# Shaping a nanobody against a NifU domain

A lone tyrosine is the only aromatic residue in an otherwise aliphatic and polar, largely helical site on the target, the NIF system FeS cluster assembly NifU C-terminal domain-containing protein from the Terrabacteria group. The binder is a nanobody. All structures and binding effects described here come from computation, and none has been measured at the bench.

Target sequence: MKDKEIEKKINEVLDKIRPYLENDGGSVKFNRYENGVVYVTLVGACAGCPLASSTLEDGIETALVNEIPEVIKVINEN

Starting nanobody: QVQLVESGGGLVQAGGSLRLSCAASGSLSRYILTGWYRQAPGKQRELVAAIFGEDYITYADSVKGRFTLSRDNAKNTVYLQMNSLKPEDTAVYYCNVASSRDYWGQGTQVTVSS

Structure prediction before any mutation:
Amino acid sequence: MKDKEIEKKINEVLDKIRPYLENDGGSVKFNRYENGVVYVTLVGACAGCPLASSTLEDGIETALVNEIPEVIKVINEN
Amino acid sequence: QVQLVESGGGLVQAGGSLRLSCAASGSLSRYILTGWYRQAPGKQRELVAAIFGEDYITYADSVKGRFTLSRDNAKNTVYLQMNSLKPEDTAVYYCNVASSRDYWGQGTQVTVSS
């Protein structure tokens, strides 16, 4: 699968997640995909605050790894 | 703010079964993650089982085939059926829901005697 197709699938997964975060005052932004690694920014309820969920990053990684065979890891750059 | 109340813990012999319940004060469908963690004395809290989104379920390797996670959205309740219990399953079990924040219950003790 070409990188642009992988990024499209990544964004489709993130689009399903984003409403849950925004309902709770947070957000997720896709930054880039490189060499099996997805880089995102997870934002908490206040501007510039880190995400307040310690379990969410692991949940996102599990979902992306299982849905997209090329993905091996997710890194939160916030 | 959702409140989570666990029940169903207790003392059971190895090989036995317990069913844990977690009652939520609000709709569970608001949260991307719903599940159970556990913490044994002197150890870090670890994932037992979680639902991501509507029906994607993950289990820790140590409980696969023995534990079953389920959710009843009409009752705002999540369950953990624990079968073939081992002394290694002894821990405080915590209900968790998460989106941009984590919410935790107070915990329920499970003790498995040999």
């Amino acid at each position: 699968m070409k990188d642009k197709e992988i990024e499209k699938k990544i964004n489709e997964v993130l689009d399903k997640i984003r409403p849950y975060l925004e309902n709770d005052g947070g957000s997720v932004k896709f930054n880039r995909y490189e060499n099996g690694v997805v880089y995102v920014t997870l934002v908490g309820a206040c501007a510039g605050c880190p995400l307040a969920s310690s379990t969410l990053e692991d949940g996102i990684e599990t979902a992306l790894v299982n849905e997209i065979p090329e993905v091996i890891k997710v890194i939160n750059e916030n | 703010q959702v409140q989570l109340v666990e029940s169903g813990g207790g003392l059971v012999q190895a090989g036995g079964s317990l069913r844990l319940s977690c009652a939520a004060s609000g709709s569970l469908s608001r949260y991307i993650l719903t599940g159970w963690y556990r913490q044994a004395p002197g150890k870090q809290r670890e994932l037992v089982a979680a639902i991501f989104g509507e029906d994607y379920i993950t289990y820790a390797d140590s409980v696969k085939g023995r534990f079953t996670l389920s959710r009843d959205n009409a009752k705002n309740t999540v369950y953990l059926q624990m079968n073939s219990l081992k002394p290694e399953d002894t821990a405080v079990y915590y209900c968790n829901v998460a989106s941009s924040r984590d919410y935790w219950g107070q915990g329920t003790q499970v003790t498995v005697s040999s």

Residues are numbered sequentially along each chain, without an antibody numbering scheme. Each round mutates the parent, meaning the best design so far, and is judged against it.

At the start, the binder's CDR1 touches target Tyr20, Thr55 and Gly59, while CDR2 covers Ile17 and the helix from Gly59 to Asn66. CDR3 hydrogen-bonds to target Asp24 and the stretch from Ala52 to Thr55.

## The three loops and their starting contacts

In round 1, Ser29Trp + Ser99Tyr is predicted to diminish binding. In CDR1, Ser29 only grazes target Tyr20, and tryptophan finds no lasting partner. In CDR3, Ser99 hydrogen-bonds to target Asp24, whereas tyrosine makes a backbone hydrogen bond to Lys16 in a shifted pose. Either large ring could be responsible.

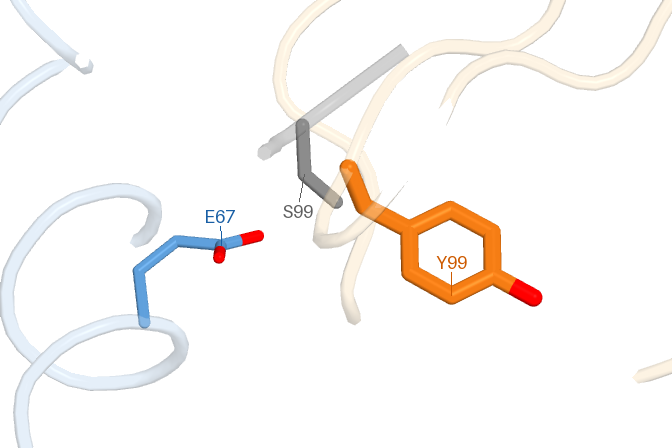
Ser99Tyr near target Glu67, with the old binder laid onto the new pose; in the close-ups, old side chains are gray, new ones orange and target residues blue. In every panel, a dashed line is a polar contact in that particular model; the text goes by what most predictions agree on, which may be fewer bonds.

Round 2, Ser100Ala + Arg101Tyr, underperforms in silico. The binder's Ser100 hydrogen-bonds to target Asp24 and pairs its backbone with Ala52 and Ser53, while Arg101 rests against Ala52. Afterwards the pose shifts, alanine merely brushes target Lys16 and Glu67, and tyrosine has no stable contact. Removing both a hydroxyl and a positive charge near an aspartate plausibly unsettles CDR3.

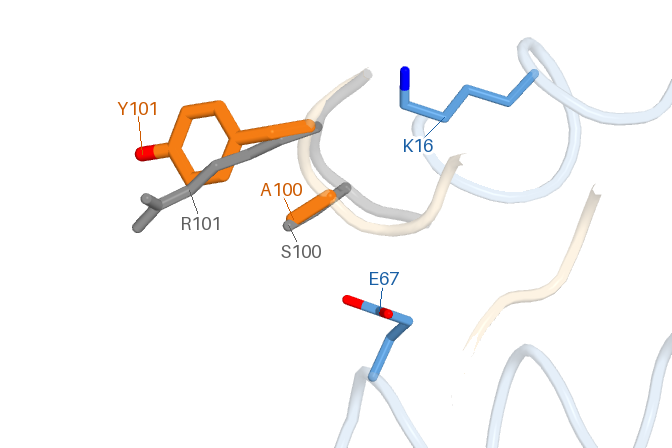
Ser100Ala + Arg101Tyr with target Lys16 and Glu67, the old binder laid onto the new pose.

With Tyr56Asn in round 3, the modelled interface deteriorates sharply. This CDR2 tyrosine lies against target Thr62 and Asn66 and hydrogen-bonds to the latter, but the asparagine variant cannot be placed reliably. Asparagine can still form hydrogen bonds, so the missing ingredient is probably nonpolar surface.

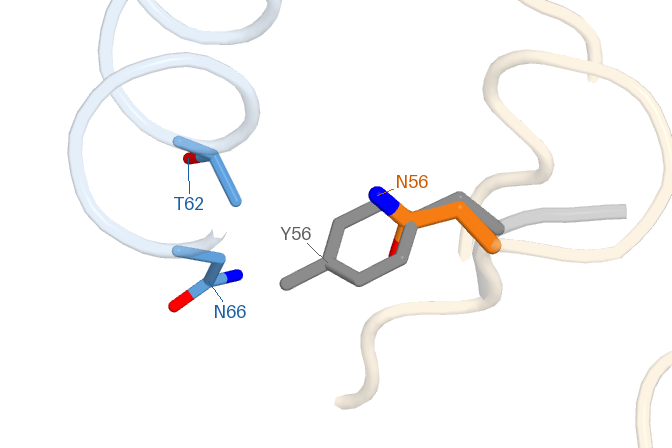
Tyr56Asn laid onto the parent's pose, beside target Thr62 and Asn66.

Ser99Gly, in round 4, is predicted to be damaging. The serine's contact with target Asp24 gives way to a backbone hydrogen bond with Lys16, as it did with tyrosine. Glycine may leave this part of CDR3 too loose.

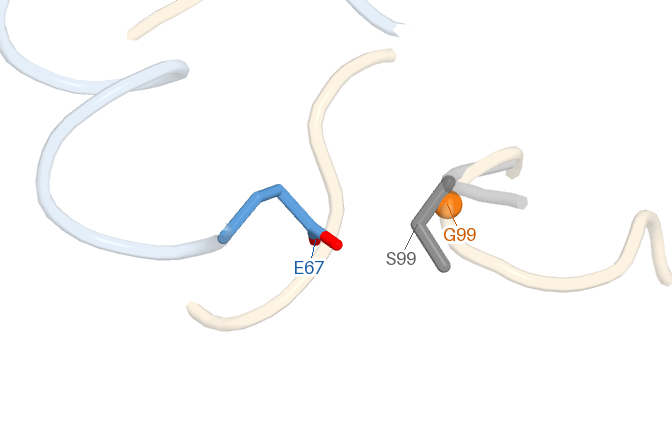
Ser99Gly near target Glu67, with the old binder laid onto the new pose.

In round 5, Leu33Ser + Asp102Leu is predicted to boost binding and becomes the parent. In CDR1, Leu33 lies against target Thr55 and Gly59, whereas serine scarcely reaches Thr55. In CDR3, Asp102 gives up hydrogen bonds to target Ser53, Ser54 and Thr55, and leucine settles against Leu51 and Ala52. The pose shifts, adding hydrogen bonds from the binder's Tyr37 to target Thr55 and from its Tyr56 to target Glu67.

Burying a carboxylate costs it its water, so nonpolar contact may be the better bargain here, although neither mutation can be credited alone.

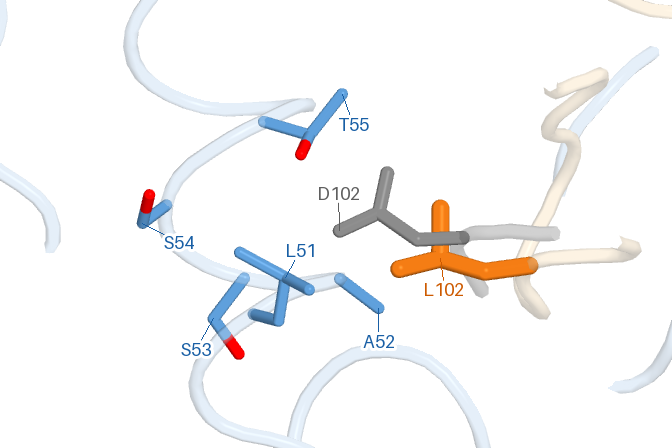
Asp102Leu beside target Leu51, Ala52, Ser53, Ser54 and Thr55.

## CDR1 beside target Thr55 and Tyr20

Round 6 introduces Ser33Tyr, and the modelled interface deteriorates. The ring makes fuller contact with target Thr55, but the binder's framework Tyr37 loses its hydrogen bond to that residue, and Arg101 leaves target Ala45. Bulk at position 33 seems to displace useful neighboring contacts.

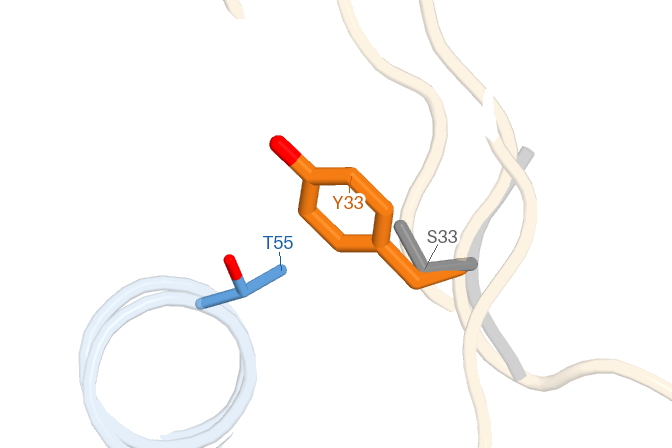
Ser33Tyr beside target Thr55.

Arg30Ser, in round 7, is predicted to be tolerated, with no real gain, so the parent stays. Both side chains only skim target Tyr20, suggesting that the arginine contributes little.

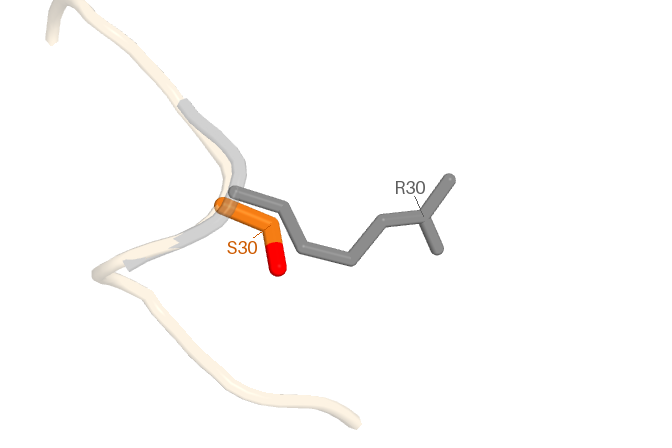
Arg30Ser, with no target residue close enough to be drawn.

## CDR2 between the target's helices

In round 8, Phe52Gly is predicted to diminish binding severely. The binder's Phe52 nestles among target Ile17, Gly59, Ile60 and Ala63, and without it no dependable pose emerges. A glycine in a helix leaves a hollow that a ring can fill, and deleting the ring presumably leaves this one empty.

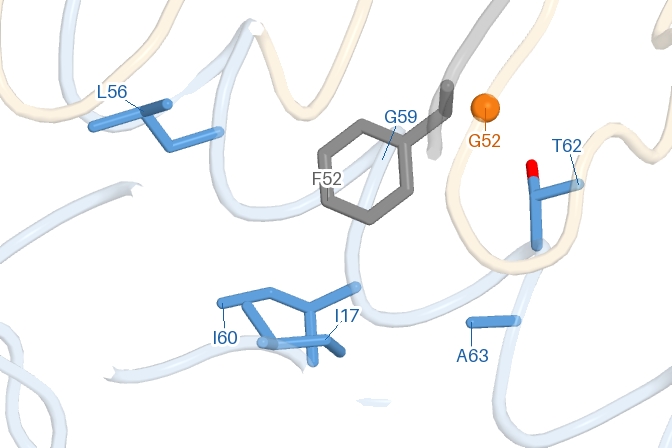
Phe52Gly among target Ile17, Leu56, Gly59, Ile60, Thr62 and Ala63.

Round 9, Phe52Trp + Arg101Gly, underperforms badly in silico. The complex again has no trustworthy arrangement. Tryptophan may be too large for the hollow, but glycine also removes the salt bridge that the binder's Arg101 now makes with target Asp24, along with its contact with Ala45. The two effects cannot be separated.

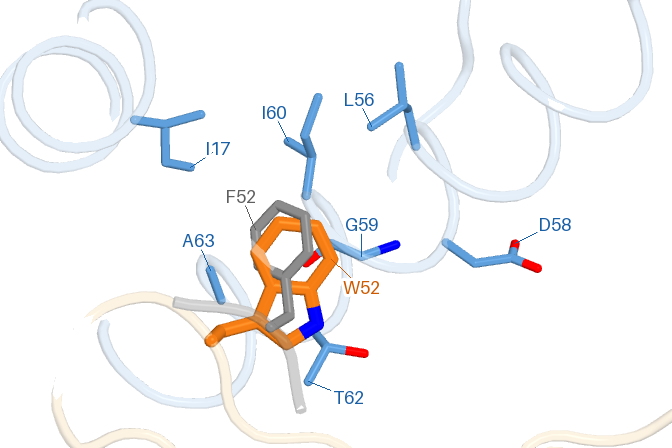
Phe52Trp among target Ile17, Leu56, Asp58, Gly59, Ile60, Thr62 and Ala63.

Phe52His, in round 10, is predicted to be highly damaging. Histidine keeps a flat ring, yet it too leaves the pose uncertain. Its smaller, polar ring is probably a poor companion for the target's isoleucines, so the hollow appears to select for both size and hydrophobicity.

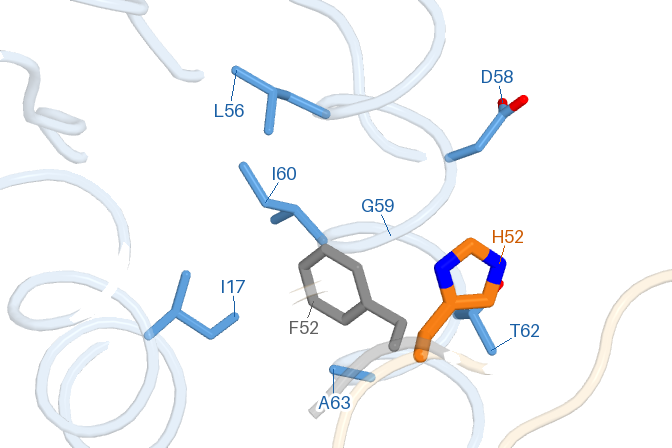
Phe52His among target Ile17, Leu56, Asp58, Gly59, Ile60, Thr62 and Ala63.

## CDR3 and the flank of CDR2

Round 11 makes Ser99His, and the modelled interface deteriorates markedly. Histidine retains the hydrogen bond to target Asp24, so that bond is evidently not enough. Next door, the binder's Ser100 loses its hydrogen bond to the backbone of target Leu21 and its close fit against Asp24. With tyrosine and glycine also disfavored, position 99 may need a small side chain that supports the loop without crowding it.

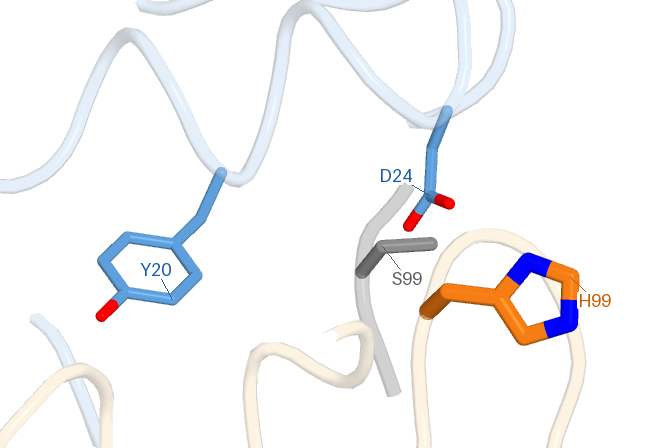
Ser99His beside target Tyr20 and Asp24.

Thr58Leu, in round 12, is predicted to be advantageous and is carried forward. This CDR2 threonine hydrogen-bonds to target Thr62, while leucine instead leans against target Asp58. Elsewhere, the binder's Tyr37 gains contact with target Leu51, and its Ser100 forms a backbone hydrogen bond with target Cys46. Even an acidic residue offers some carbon surface, and the longer leucine may seat the whole binder better.

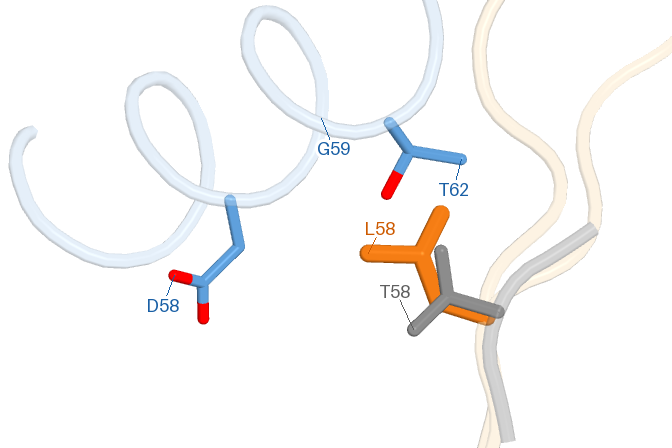
Thr58Leu beside target Asp58, Gly59 and Thr62.

In round 13, Leu58Thr + Leu102Glu underperforms by a wide margin in silico. Threonine leaves target Asp58 and makes only faint contact with Thr62. Glutamate lies against target Cys49 and Leu51, where leucine touched Leu51 and Ala52, and the salt bridge from the binder's Arg101 to target Asp24 disappears. The reversion undoes a favorable mutation, and a charge on this nonpolar patch probably adds to the cost.

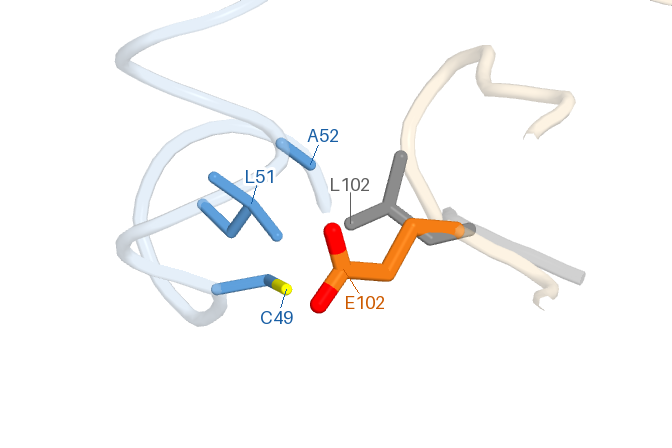
Leu102Glu beside target Cys49, Leu51 and Ala52.

Round 14, Ala98Gly, is predicted to boost binding and gives the next parent. Neither residue has a persistent target contact, so the effect is probably indirect. The binder's Ser99 moves from target Asp24 to Tyr20 and Leu21, while its Ser100 gains a backbone hydrogen bond to Asp24. Glycine's wider range of backbone angles may let CDR3 settle more comfortably, even without the hydrogen bond from Ser99.

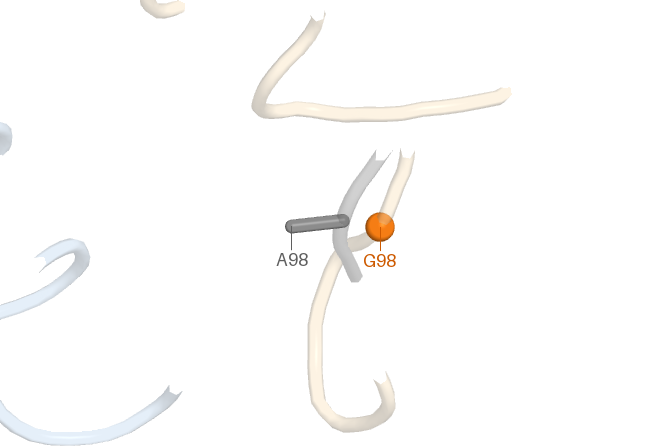
Ala98Gly, with no target residue near enough to be shown.

## The edges and center of the site

Round 15 repeats Arg30Ser on the current parent, and predicted binding is essentially unchanged. Either residue still makes only glancing contact with target Tyr20. The parent keeps its arginine.

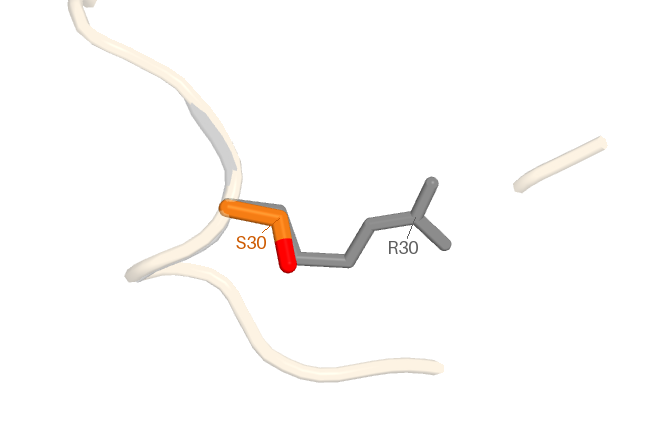
Arg30Ser, with no target residue within drawing distance.

Tyr56Ile, in round 16, outperforms the parent in silico and replaces it. The tyrosine spans target Thr62, Ala63, Asn66 and Glu67, hydrogen-bonding to Glu67, whereas isoleucine touches only Thr62 and Ala63. Together with the asparagine result, this suggests that nonpolar contact with the helix is what matters. A hydrogen bond at an exposed edge competes with water and may be worth little.

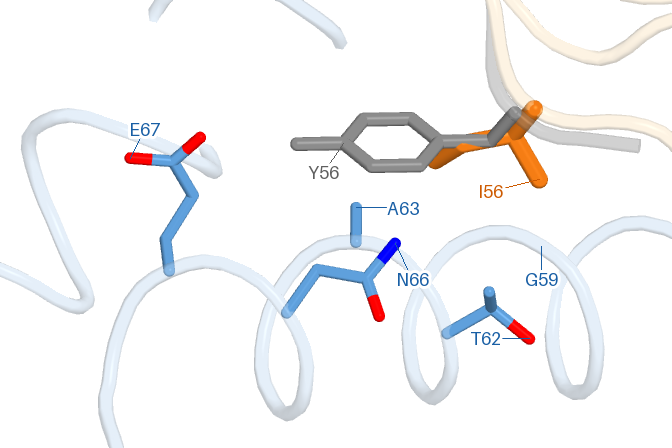
Tyr56Ile beside target Gly59, Thr62, Ala63, Asn66 and Glu67.

In round 17, Ser33Arg + Ser100Arg is predicted to be severely damaging. The binder's Ser33 lies just within reach of target Thr55, while its Ser100 fits against Asp24 and Cys46 and hydrogen-bonds to the backbone of Leu21 and Gly26. With the arginines, no reliable pose is found. Either may be too long for its space, however attractive a positive charge near target Asp24 might seem.

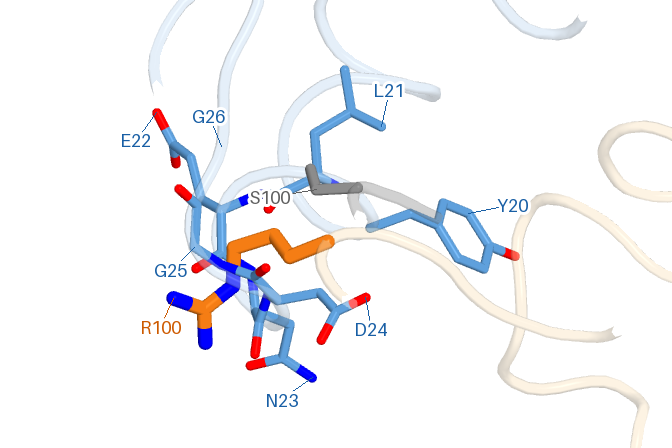
Ser100Arg laid onto the parent's pose, beside the target stretch from Tyr20 to Gly26.

With Ile32Pro in round 18, the modelled interface deteriorates greatly. This CDR1 isoleucine rests against target Tyr20, but proline touches Lys16 in a different pose. Proline both shortens the hydrophobic reach and constrains the backbone, and either change could dislodge the loop.

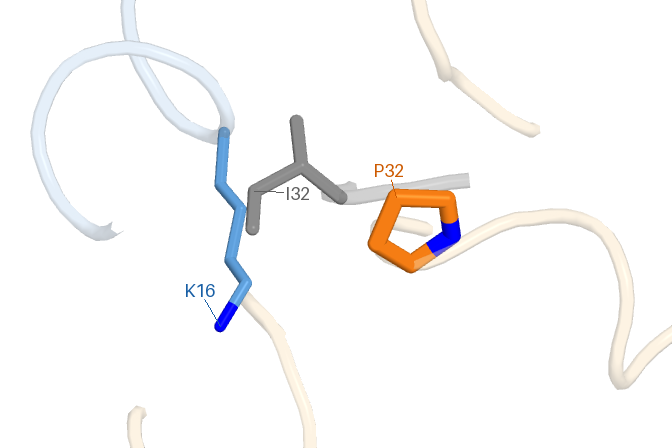
Ile32Pro beside target Lys16, with the old binder laid onto the new pose.

Round 19, Ile56Tyr + Leu58Thr, is predicted to diminish binding substantially. Restoring these starting residues brings back hydrogen bonds to target Glu67 and Thr62. However, position 58 leaves target Asp58 and Gly59, and the binder's Tyr37, Phe52 and Leu102 lose contact with target Leu51, Leu56 and Cys49, respectively. As in rounds 12 and 16, nonpolar fit appears to outweigh hydrogen bonding along this helix.

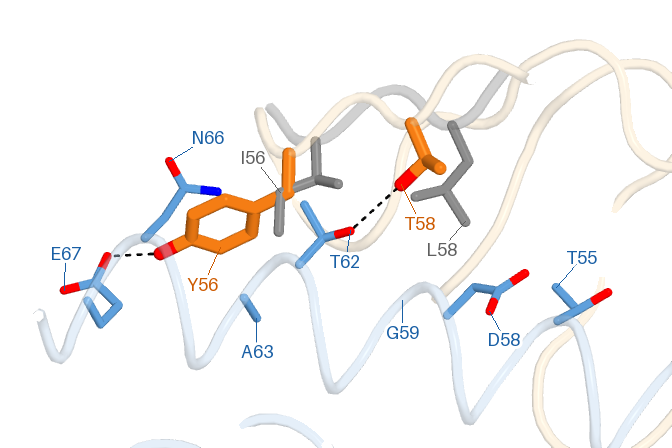
Ile56Tyr + Leu58Thr beside target Thr55, Asp58, Gly59, Thr62, Ala63, Asn66 and Glu67.

## The whole interface

The best design is the one from round 16, carrying Leu33Ser + Tyr56Ile + Thr58Leu + Ala98Gly + Asp102Leu. It far outperforms the starting nanobody in silico, and its interface is modelled with confidence.

Final nanobody: QVQLVESGGGLVQAGGSLRLSCAASGSLSRYISTGWYRQAPGKQRELVAAIFGEDIILYADSVKGRFTLSRDNAKNTVYLQMNSLKPEDTAVYYCNVGSSRLYWGQGTQVTVSS

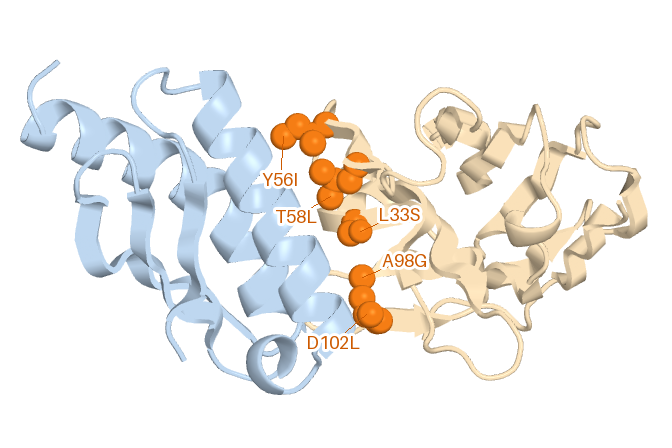
The final complex, with the target pale blue, the binder pale orange and the side chains that differ from the start as orange spheres.

The predictions favor a binder with hydrophobic contacts along the helices and a closely fitted polar CDR3. Phenylalanine suits binder position 52, against target Ile17, Leu56, Gly59 and Ile60. Aliphatic side chains suit positions 56 and 58, along the helix from target Asp58 to Ala63, and isoleucine suits position 32, against target Tyr20. The binder's Leu102 covers target Cys49, Leu51 and Ala52, with framework Tyr37, Arg45 and Trp104 also meeting Leu51.

Around target Asp24, the predictions favor glycine at binder position 98 and serines at 99 and 100, with Arg101 and Tyr103 also hydrogen-bonding to the aspartate. A small residue suits position 33, while position 30 accepts arginine or serine.

The models disfavor shrinking or adding polarity to the binder's Phe52, asparagine at 56, proline at 32, bulk at 33, and either a ring or glycine at 99. Acidic residues at 102 and replacements of Ser100 or Arg101 also look unfavorable, though that evidence comes only from paired mutations.